Researcher: What surface does this nanobody cover on its target, the bacterial ribosomal protein S18 acetylase RimI?

Target: MEIRLLRPDDANMYWDLRLEALSNNPEAFATSYEEAMSKEDPVREVSKRLADPDSFTFGAIWDDEIVGMMTLVTQETNKLKHAAHLIGVYVSPVVRNKGVGSQLLEKTIEKAKEEGYIEKINLSVVTSNESAIRLYEKAGFYTWGVEEKALKMHGDYYDEKHMTLDISDE

Starting binder: EVQLVESGGGVVQPGGSLRLSCVASRILSKYSNMAWYRQTPGNQRDWLATIFRNDRQIYADSVKGRFTVSRDNAKNTVYLQMNSLRPEDTALYYCRDVRYGYWGQGTLVTVSS

In silico complex, binder last:
């Protein structure tokens, strides 16, 4: 298994995993599976995002497929560039309990440190996702807020934790 | 290079059943997620169901409980079993390779008395 930064050429494999993620964990993403399947050229859109200099997507590659993903988004605005955001986190059940989530997170944190100007990484995660919350806490993320009714899906509401990891160089 | 051919469409009465088939020319059916769509005149294709490589299935709300997608990898074939058919299910039905976006030519289903 290889963990690496994804490139535009990976867009087809990424889109397969993205659709799996939307189907398995709909509460973790704003876009529904049906909305995603209605897109006209989603692979081209993904390819453009993978080429975006303000976005770093790591993938876990196994058996010529992407089986895990995680995206670090940086910000251009001078007042905001010290903070990055972690989004698009998913690990396929096929490789669950093999430390893939930890390895992706380690690579993503290393990338954030290499950028030099990033001082913290923010994320939000539905409160019901206990395994992801444990993963983030073990890496040093702390919760600073809980957003009630952050998502509404099929008449149900989902709360989100807002978590931060400080990566200041001292 | 990948060809998808749908078949099994026809005329059926309300409440009836049909089974559609989609034959892929080669490897993509074994290694791809496959989806069924339908289209009425003047409208975009509507997604109905997806079957993943691991045989997990997901359905649009409009067909959940009535339609079942399945596959036979030995035959490079994906099926759509349609039960309790209604007049509003009348449409041209397509299968699609999800990763690369290949479409079949479609097979017509007409539900009428």
């Amino acid at each position: 298994m290889e963990i690496r930064l994804l490139r535009p050429d990976d867009a087809n494999m990424y889109w397969d995993l993205r659709l799996e993620a939307l189907s398995n964990n709909p509460e973790a993403f704003a876009t529904s599976y049906e909305e995603a399947m209605s897109k006209e050229d989603p692979v081209r859109e993904v390819s453009k995002r993978l080429a975006d200099p303000d976005s770093f997507t790591f993938g876990a590659i196994w058996d010529d497929e992407i089986v895990g993903m995680m995206t670090l988004v940086t910000q251009e605005t001078n007042k905001l560039k010290h903070a990055a955001h972690l989004i698009g986190v998913y690990v396929s059940p096929v490789v669950r309990n093999k430390g893939v989530g930890s390895q992706l997170l380690e690579k993503t944190i290393e990338k954030a440190k290499e950028e030099g100007y990033i001082e913290k990484i923010n994320l939000s995660v539905v409160t019901s996702n206990e395994s992801a919350i444990r993963l983030y806490e073990k890496a040093g993320f702390y919760t600073w807020g809980v957003e009630e009714k952050a998502l509404k899906m099929h008449g149900d509401y989902y709360d989100e934790k807002h978590m931060t990891l400080d990566i200041s160089d001292e | 290079e990948v060809q998808l051919v749908e078949s099994g469409g026809g005329v059926v009465q309300p409440g009836g059943s049909l089974r559609l088939s989609c034959v892929a020319s080669r490897i993509l059916s074994k290694y791809s997620n496959m989806a069924w769509y339908r289209q009425t005149p003047g409208n975009q294709r509507d997604w109905l169901a997806t079957i993943f490589r691991n045989d997990r299935q997901i359905y649009a709300d409009s067909v959940k409980g009535r339609f079942t997608v399945s596959r036979d990898n030995a035959k490079n074939t994906v099926y759509l079993q349609m039960n309790s058919l209604r007049p509003e299910d009348t449409a041209l039905y397509y299968c699609r390779d999800v990763r690369y976006g290949y479409w079949g030519q479609g097979t017509l289903v007409t539900v009428s008395s």

Modeller: A mostly helical patch, with acidic D16, polar N12, S23 and N24, and exposed Y33 and M37, plus E65 on a strand. Numbering runs sequentially along each chain, without an antibody scheme. All structures and outcomes here come from computation, not measurement.

Researcher: How do R56Q, I58F and Y100L fare in the binder?

Modeller: Predicted affinity falls steeply, and no reliable pose emerges. In the starting design, R56 hydrogen-bonds to target S23 and N24, I58 rests against target S23 and Y33, and Y100 meets target N12. Any of those losses could matter.

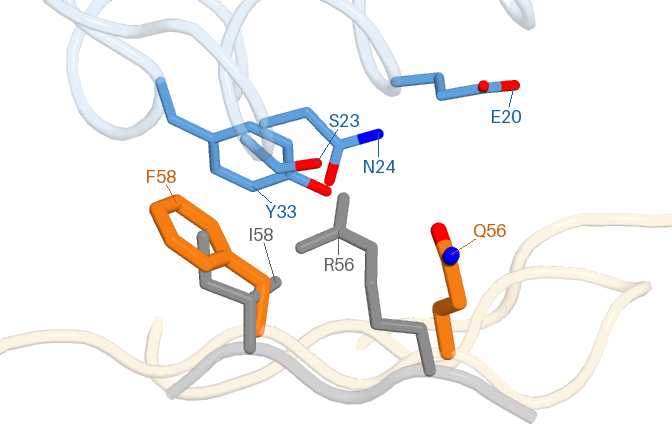
R56Q and I58F near target S23, N24 and Y33, with old side chains gray, new ones orange and target residues blue. In every panel, a dashed line is a polar contact in that particular model; a bond that most other predictions lack is treated as absent in the text.

Researcher: What about V98A alone?

Modeller: It ranks far lower, with no dependable placement. V98 in CDR3 leans on target M37, and alanine has two fewer methyl groups to offer. With these neighbours, that nonpolar contact may be hard to spare.

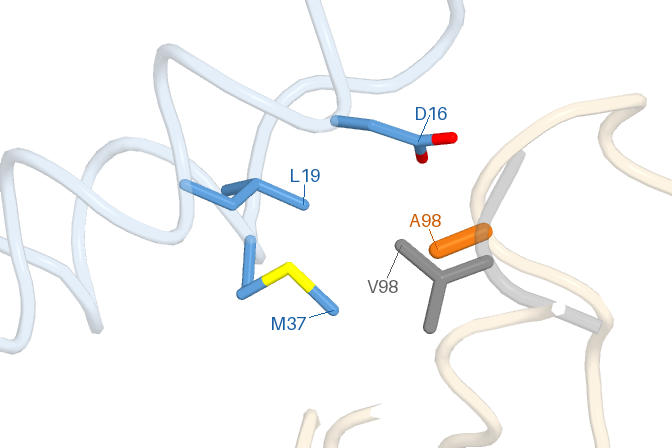
V98A with target D16, L19 and M37.

Researcher: And T50S, F52P and R56K in CDR2?

Modeller: Predicted affinity is essentially unchanged, so the starting design remains the incumbent. Serine keeps threonine's hydrogen bond to target Y33. Proline gives up phenylalanine's contacts with target S23 and Y33, and lysine bonds only to the S23 backbone. Binder Y100 leaves target N12, but binder R53 gains a salt bridge to target E20 and a hydrogen bond to the I66 backbone. Gains and losses may cancel.

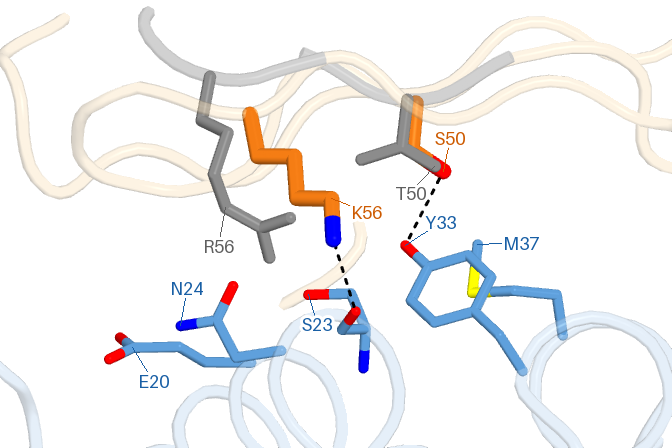
R56K and T50S with target S23, N24 and Y33.

Researcher: What happens with T50Q, R53H and R99S?

Modeller: The variant is predicted to bind much more weakly, and its position is uncertain. The incumbent's R53 forms a salt bridge with target E65, while R99 pairs with both D16 and E65. Serine and mostly neutral histidine are poor stand-ins for those charges, and glutamine may crowd target Y33.

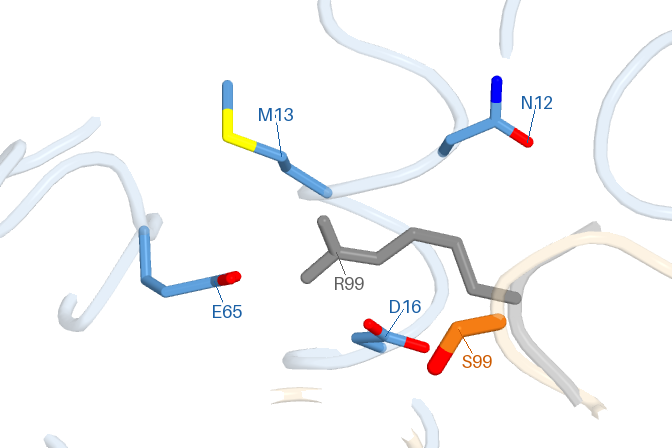
R99S, laid onto the earlier pose, with target N12, M13, D16 and E65.

Researcher: Take N33P, F52K and R99S.

Modeller: This ranks far lower, with no credible pose. Binder N33 only grazes target D16, but F52 offers an aromatic face to target Y33, which lysine cannot reproduce. R99's salt bridges are forfeited too, so the causes cannot be separated.

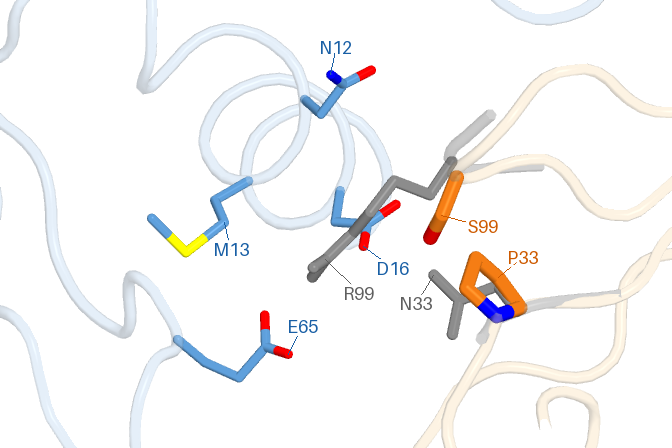
R99S and N33P, laid onto the earlier pose, with target N12, M13, D16 and E65.

Researcher: How about F52M, R53K and V98A?

Modeller: Predicted affinity rises, and this becomes the incumbent. M52 lies against target E20 instead of S23 and Y33. K53 keeps the salt bridge to target E65 and adds one to D16. A98 only brushes target W15, L19, M37 and V43. Meanwhile binder R96 gains hydrogen bonds to the backbone of target K39 and E40, and the R99 backbone bonds to target N12. Since V98A alone ranks far lower, its effect appears to depend on its neighbours, perhaps through a resettling of CDR3.

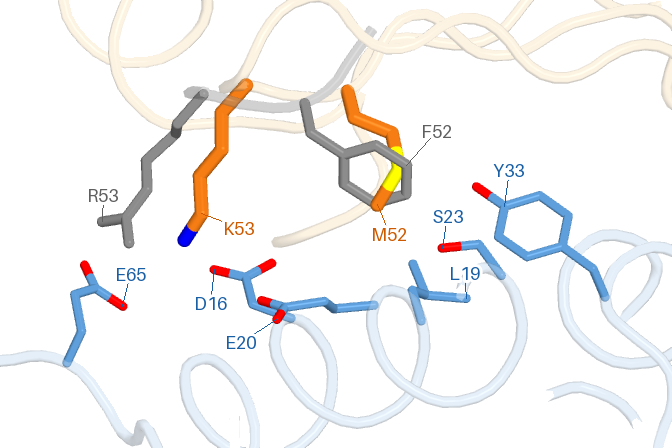
F52M and R53K with target D16, E20, S23, Y33 and E65.

Researcher: On that incumbent, what do R96K, R99S and Y100H do?

Modeller: They are expected to hurt badly, and no trustworthy pose remains. Together they alter the CDR3 side chains that reach the target's K39 and E40 backbone, its acids D16 and E65, and N12. That may be too much of the loop's hold to disturb at once.

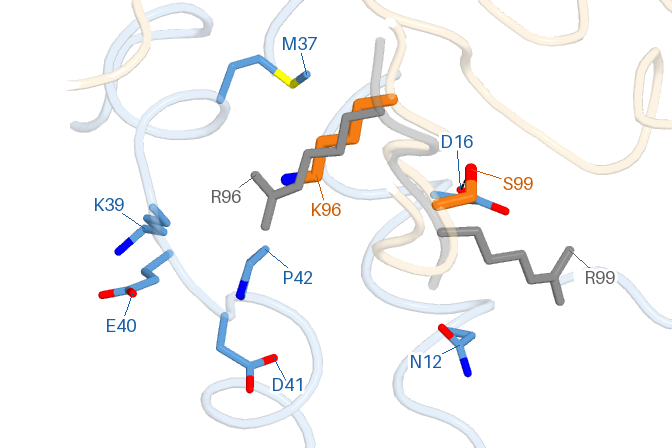
R99S and R96K with target N12, D16, K39 and E40.

Researcher: And T50S by itself?

Modeller: It is predicted to bind more tightly and is carried forward. Serine preserves both the hydrogen bond and the close contact with target Y33, while binder M52 now reaches target L19 and Y33. Removing threonine's methyl plausibly lets methionine settle against them, a benefit unavailable in the earlier variant with proline at 52.

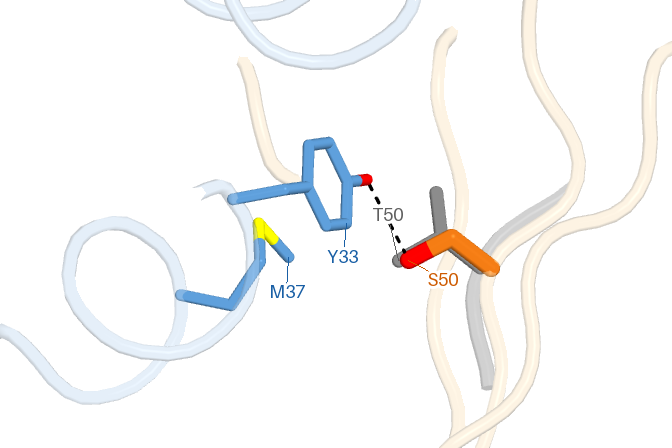
T50S with target Y33 and M37.

Researcher: What follows from N33P, S50T and I58V?

Modeller: Predicted affinity is much lower. P33 makes firmer contact with target L19 than asparagine does, but T50 lacks the hydrogen bond to target Y33 here, and the shorter V58 keeps Y33 while losing S23. Threonine makes that bond in earlier designs, so its loss probably reflects the combination.

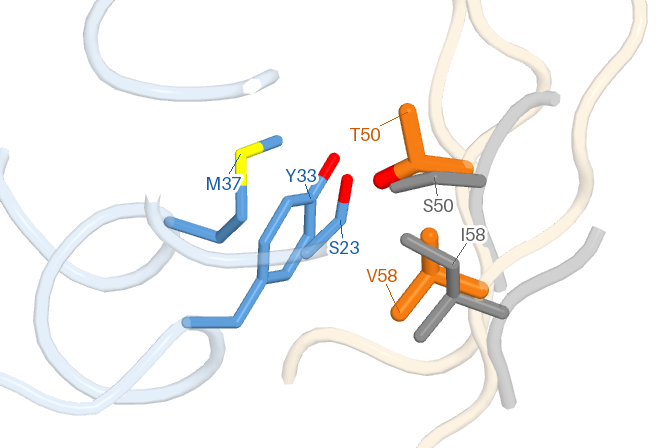
S50T and I58V with target S23, Y33 and M37.

Researcher: What about K53N, A98V and R99H?

Modeller: The variant ranks lower. K53, only loosely touching target D16 and E65 in this incumbent, gives way to an asparagine with no lasting contact. V98 regains a firm contact with target M37. H99 hydrogen-bonds to target N12 and D16 but loses the salt bridges and the M13 contact, and binder M52 leaves target Y33. Reduced positive charge beside the acids is a likely contributor.

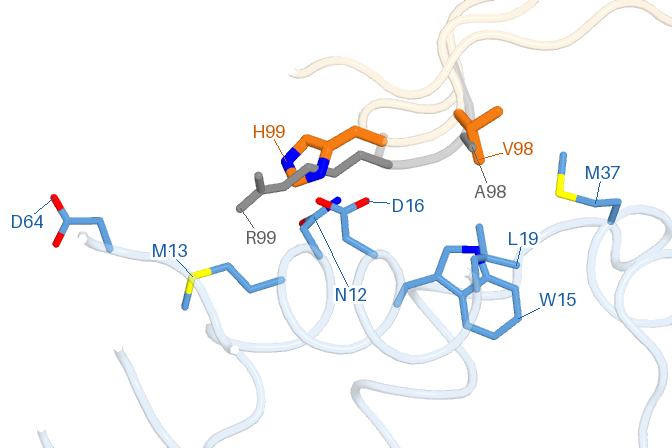
R99H and A98V with target N12, M13, D16 and M37.

Researcher: And M52F, I58T and R99N?

Modeller: Predicted affinity falls, despite several new contacts. F52 adds target E20 and S23 to L19 and Y33, while T58 loses S23. N99 hydrogen-bonds to target N12 and D16 and meets W15 and V43; binder A98 closes on target M37, and Y100 bonds to target N12. The salt bridges at 99 are gone, however, and neutral contacts may not make up for them.

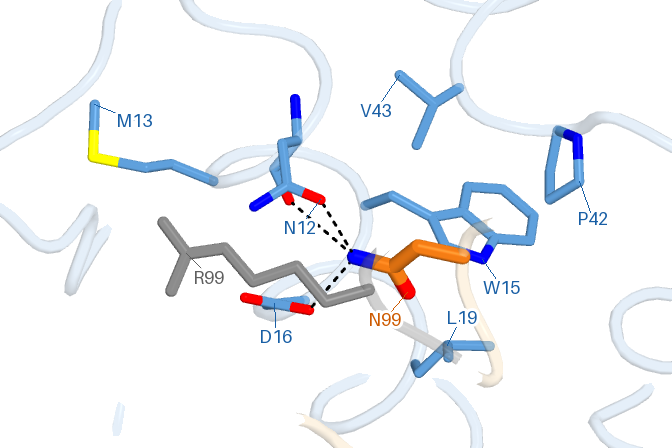
R99N with target N12, W15, D16 and V43.

Researcher: What does R96K do alone?

Modeller: It is expected to hurt. Arginine hydrogen-bonds to the backbone of target K39 and E40, whereas lysine finds no consistent partner. Charge is preserved, so the difference probably lies in arginine's longer reach and its broad guanidinium group, which suits backbone carbonyls.

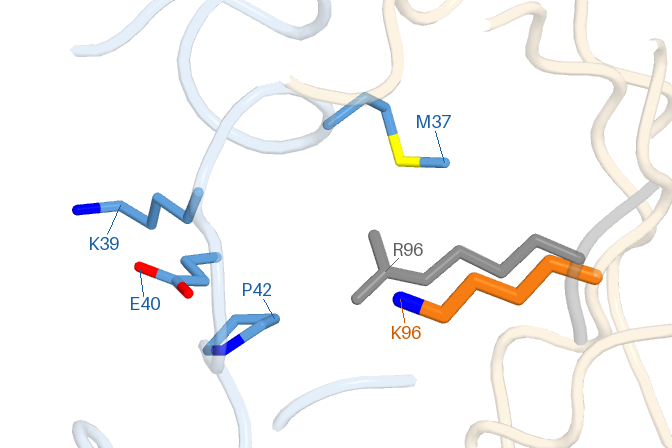
R96K with target K39 and E40.

Researcher: How do S50G, A98D and R99P fare?

Modeller: They rank far lower, leaving the binding mode unresolved. Glycine removes the hydroxyl that bonds to target Y33, and aspartate puts a charge beside nonpolar target W15, L19 and M37. Proline has neither arginine's charge nor a backbone NH to donate. Each is a plausible liability.

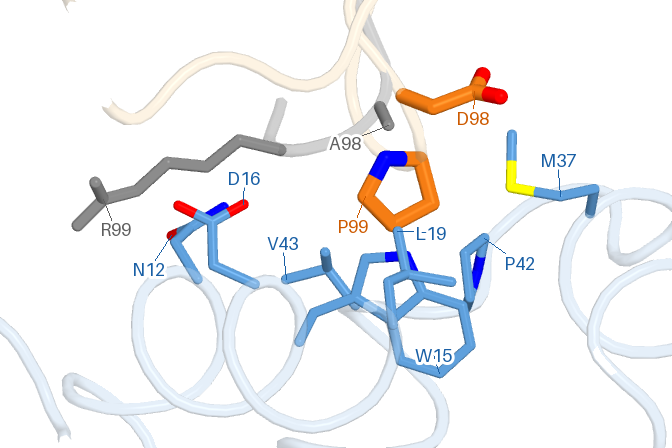
R99P and A98D, laid onto the earlier pose, with target N12, W15, D16, L19 and M37.

Researcher: What of K53E, I58W and Y100H?

Modeller: Predicted affinity falls sharply, and the complex cannot be modelled with confidence. Glutamate could be repelled by target D16 and E65. Tryptophan may be too bulky for isoleucine's place against target S23 and Y33, and histidine offers target N12 a smaller ring than tyrosine.

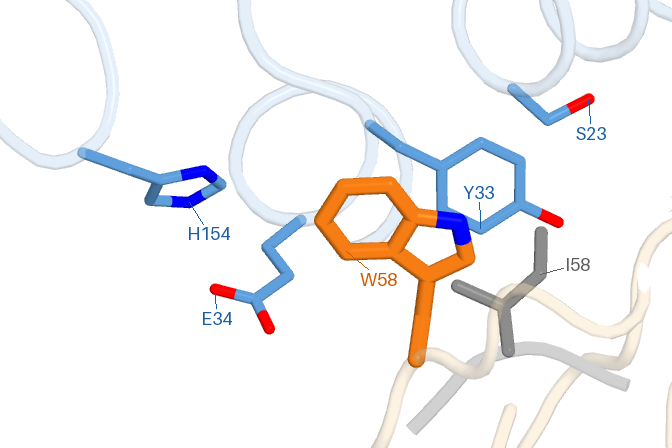
I58W with target S23, Y33 and E34.

Researcher: And N33D, S50I and K53N?

Modeller: The variant is predicted to bind far more weakly, without a convincing pose. It adds negative charge and removes positive charge near target D16. Isoleucine also replaces the small hydrogen-bonding serine beside target Y33, so repulsion and crowding are both possible.

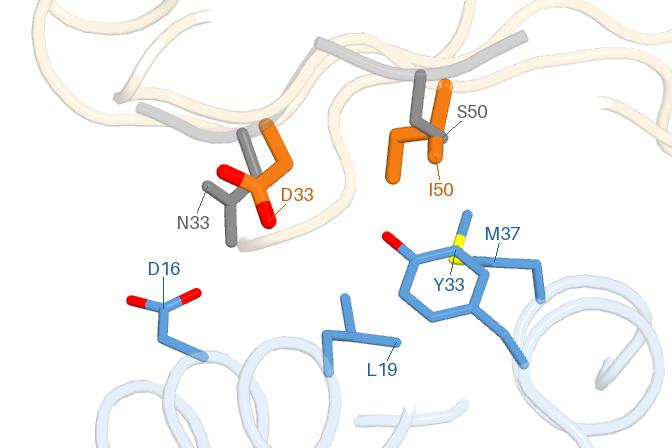
S50I and N33D with target D16, L19, Y33 and M37.

Researcher: What happens with just A98G?

Modeller: It ranks lower. Alanine lightly touches target W15, L19 and M37, while glycine only skims W15 and D16, and binder R99 loses its contact with target M13. The methyl may fill a little nonpolar space or restrain the loop that presents R99.

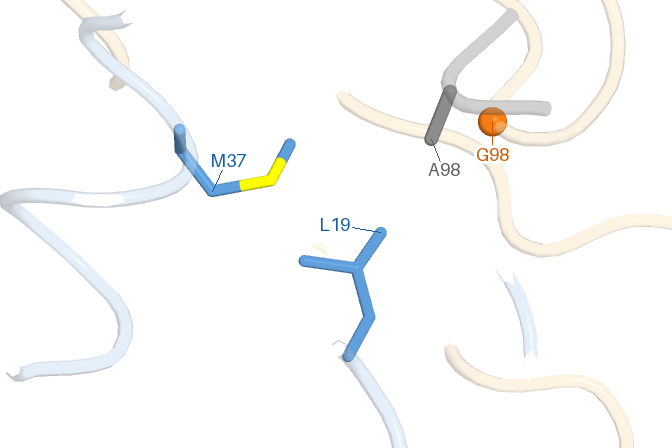
A98G with target L19 and M37.

Researcher: How about S29V, Y31R and N33I in CDR1?

Modeller: Predicted affinity is higher, and the variant becomes the incumbent. Positions 29 and 31 make no persistent target contact before or after. I33 sits against target L19, which asparagine only grazes, while binder M52 relinquishes L19. A nonpolar partner for leucine is a reasonable explanation, but no variant isolates it, and the contacts do not reveal what the other substitutions contribute.

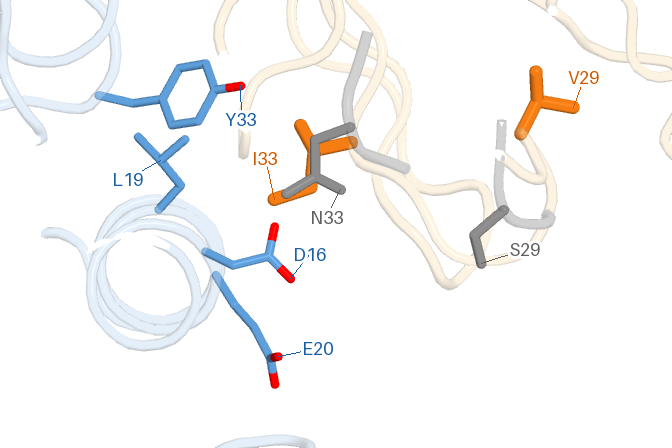
N33I and S29V with target D16, L19, E20 and Y33.

Researcher: Which design ranks highest overall?

Modeller: That one, far above the start and with a confidently predicted interface. It carries S29V, Y31R, N33I, T50S, F52M, R53K and V98A.

Final binder: EVQLVESGGGVVQPGGSLRLSCVASRILVKRSIMAWYRQTPGNQRDWLASIMKNDRQIYADSVKGRFTVSRDNAKNTVYLQMNSLRPEDTALYYCRDARYGYWGQGTLVTVSS

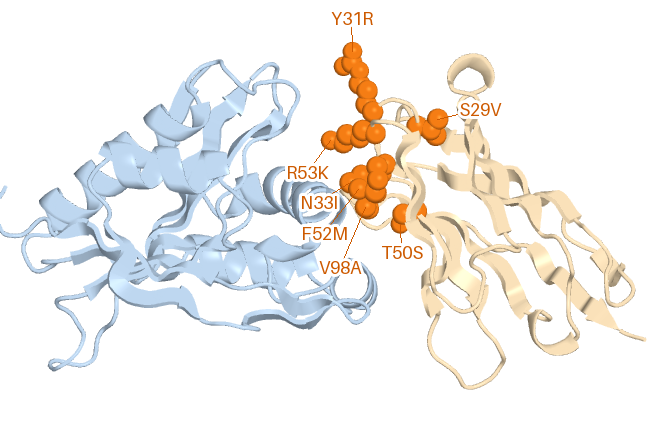
The final complex, with the target pale blue, the binder pale orange and side chains that differ from the start as orange spheres.

Researcher: So what does this target want from a binder?

Modeller: The predictions favor positive charge facing target D16 and E65, supplied by binder R99 and K53. Every variant replacing R99 ranks lower, though always with other substitutions present. Single substitutions give clearer evidence for arginine over lysine at 96, serine over threonine at 50 alongside M52, and alanine over glycine at 98, where the choice between alanine and valine depends on context.

They also favor nonpolar cover for the target's exposed side chains: binder M52 and I58 against target S23 and Y33, binder I33 against target L19, and the unvaried framework residues Y37 and W47 around target M37. Binder R56 supplies hydrogen bonds to target S23 and N24, and Y100 covers target N12. What to avoid is less certain, since it comes from combined substitutions, but the predictions point away from acids at binder positions 33, 53 and 98, larger side chains at 50 and 58, and neutral residues at 53 and 99.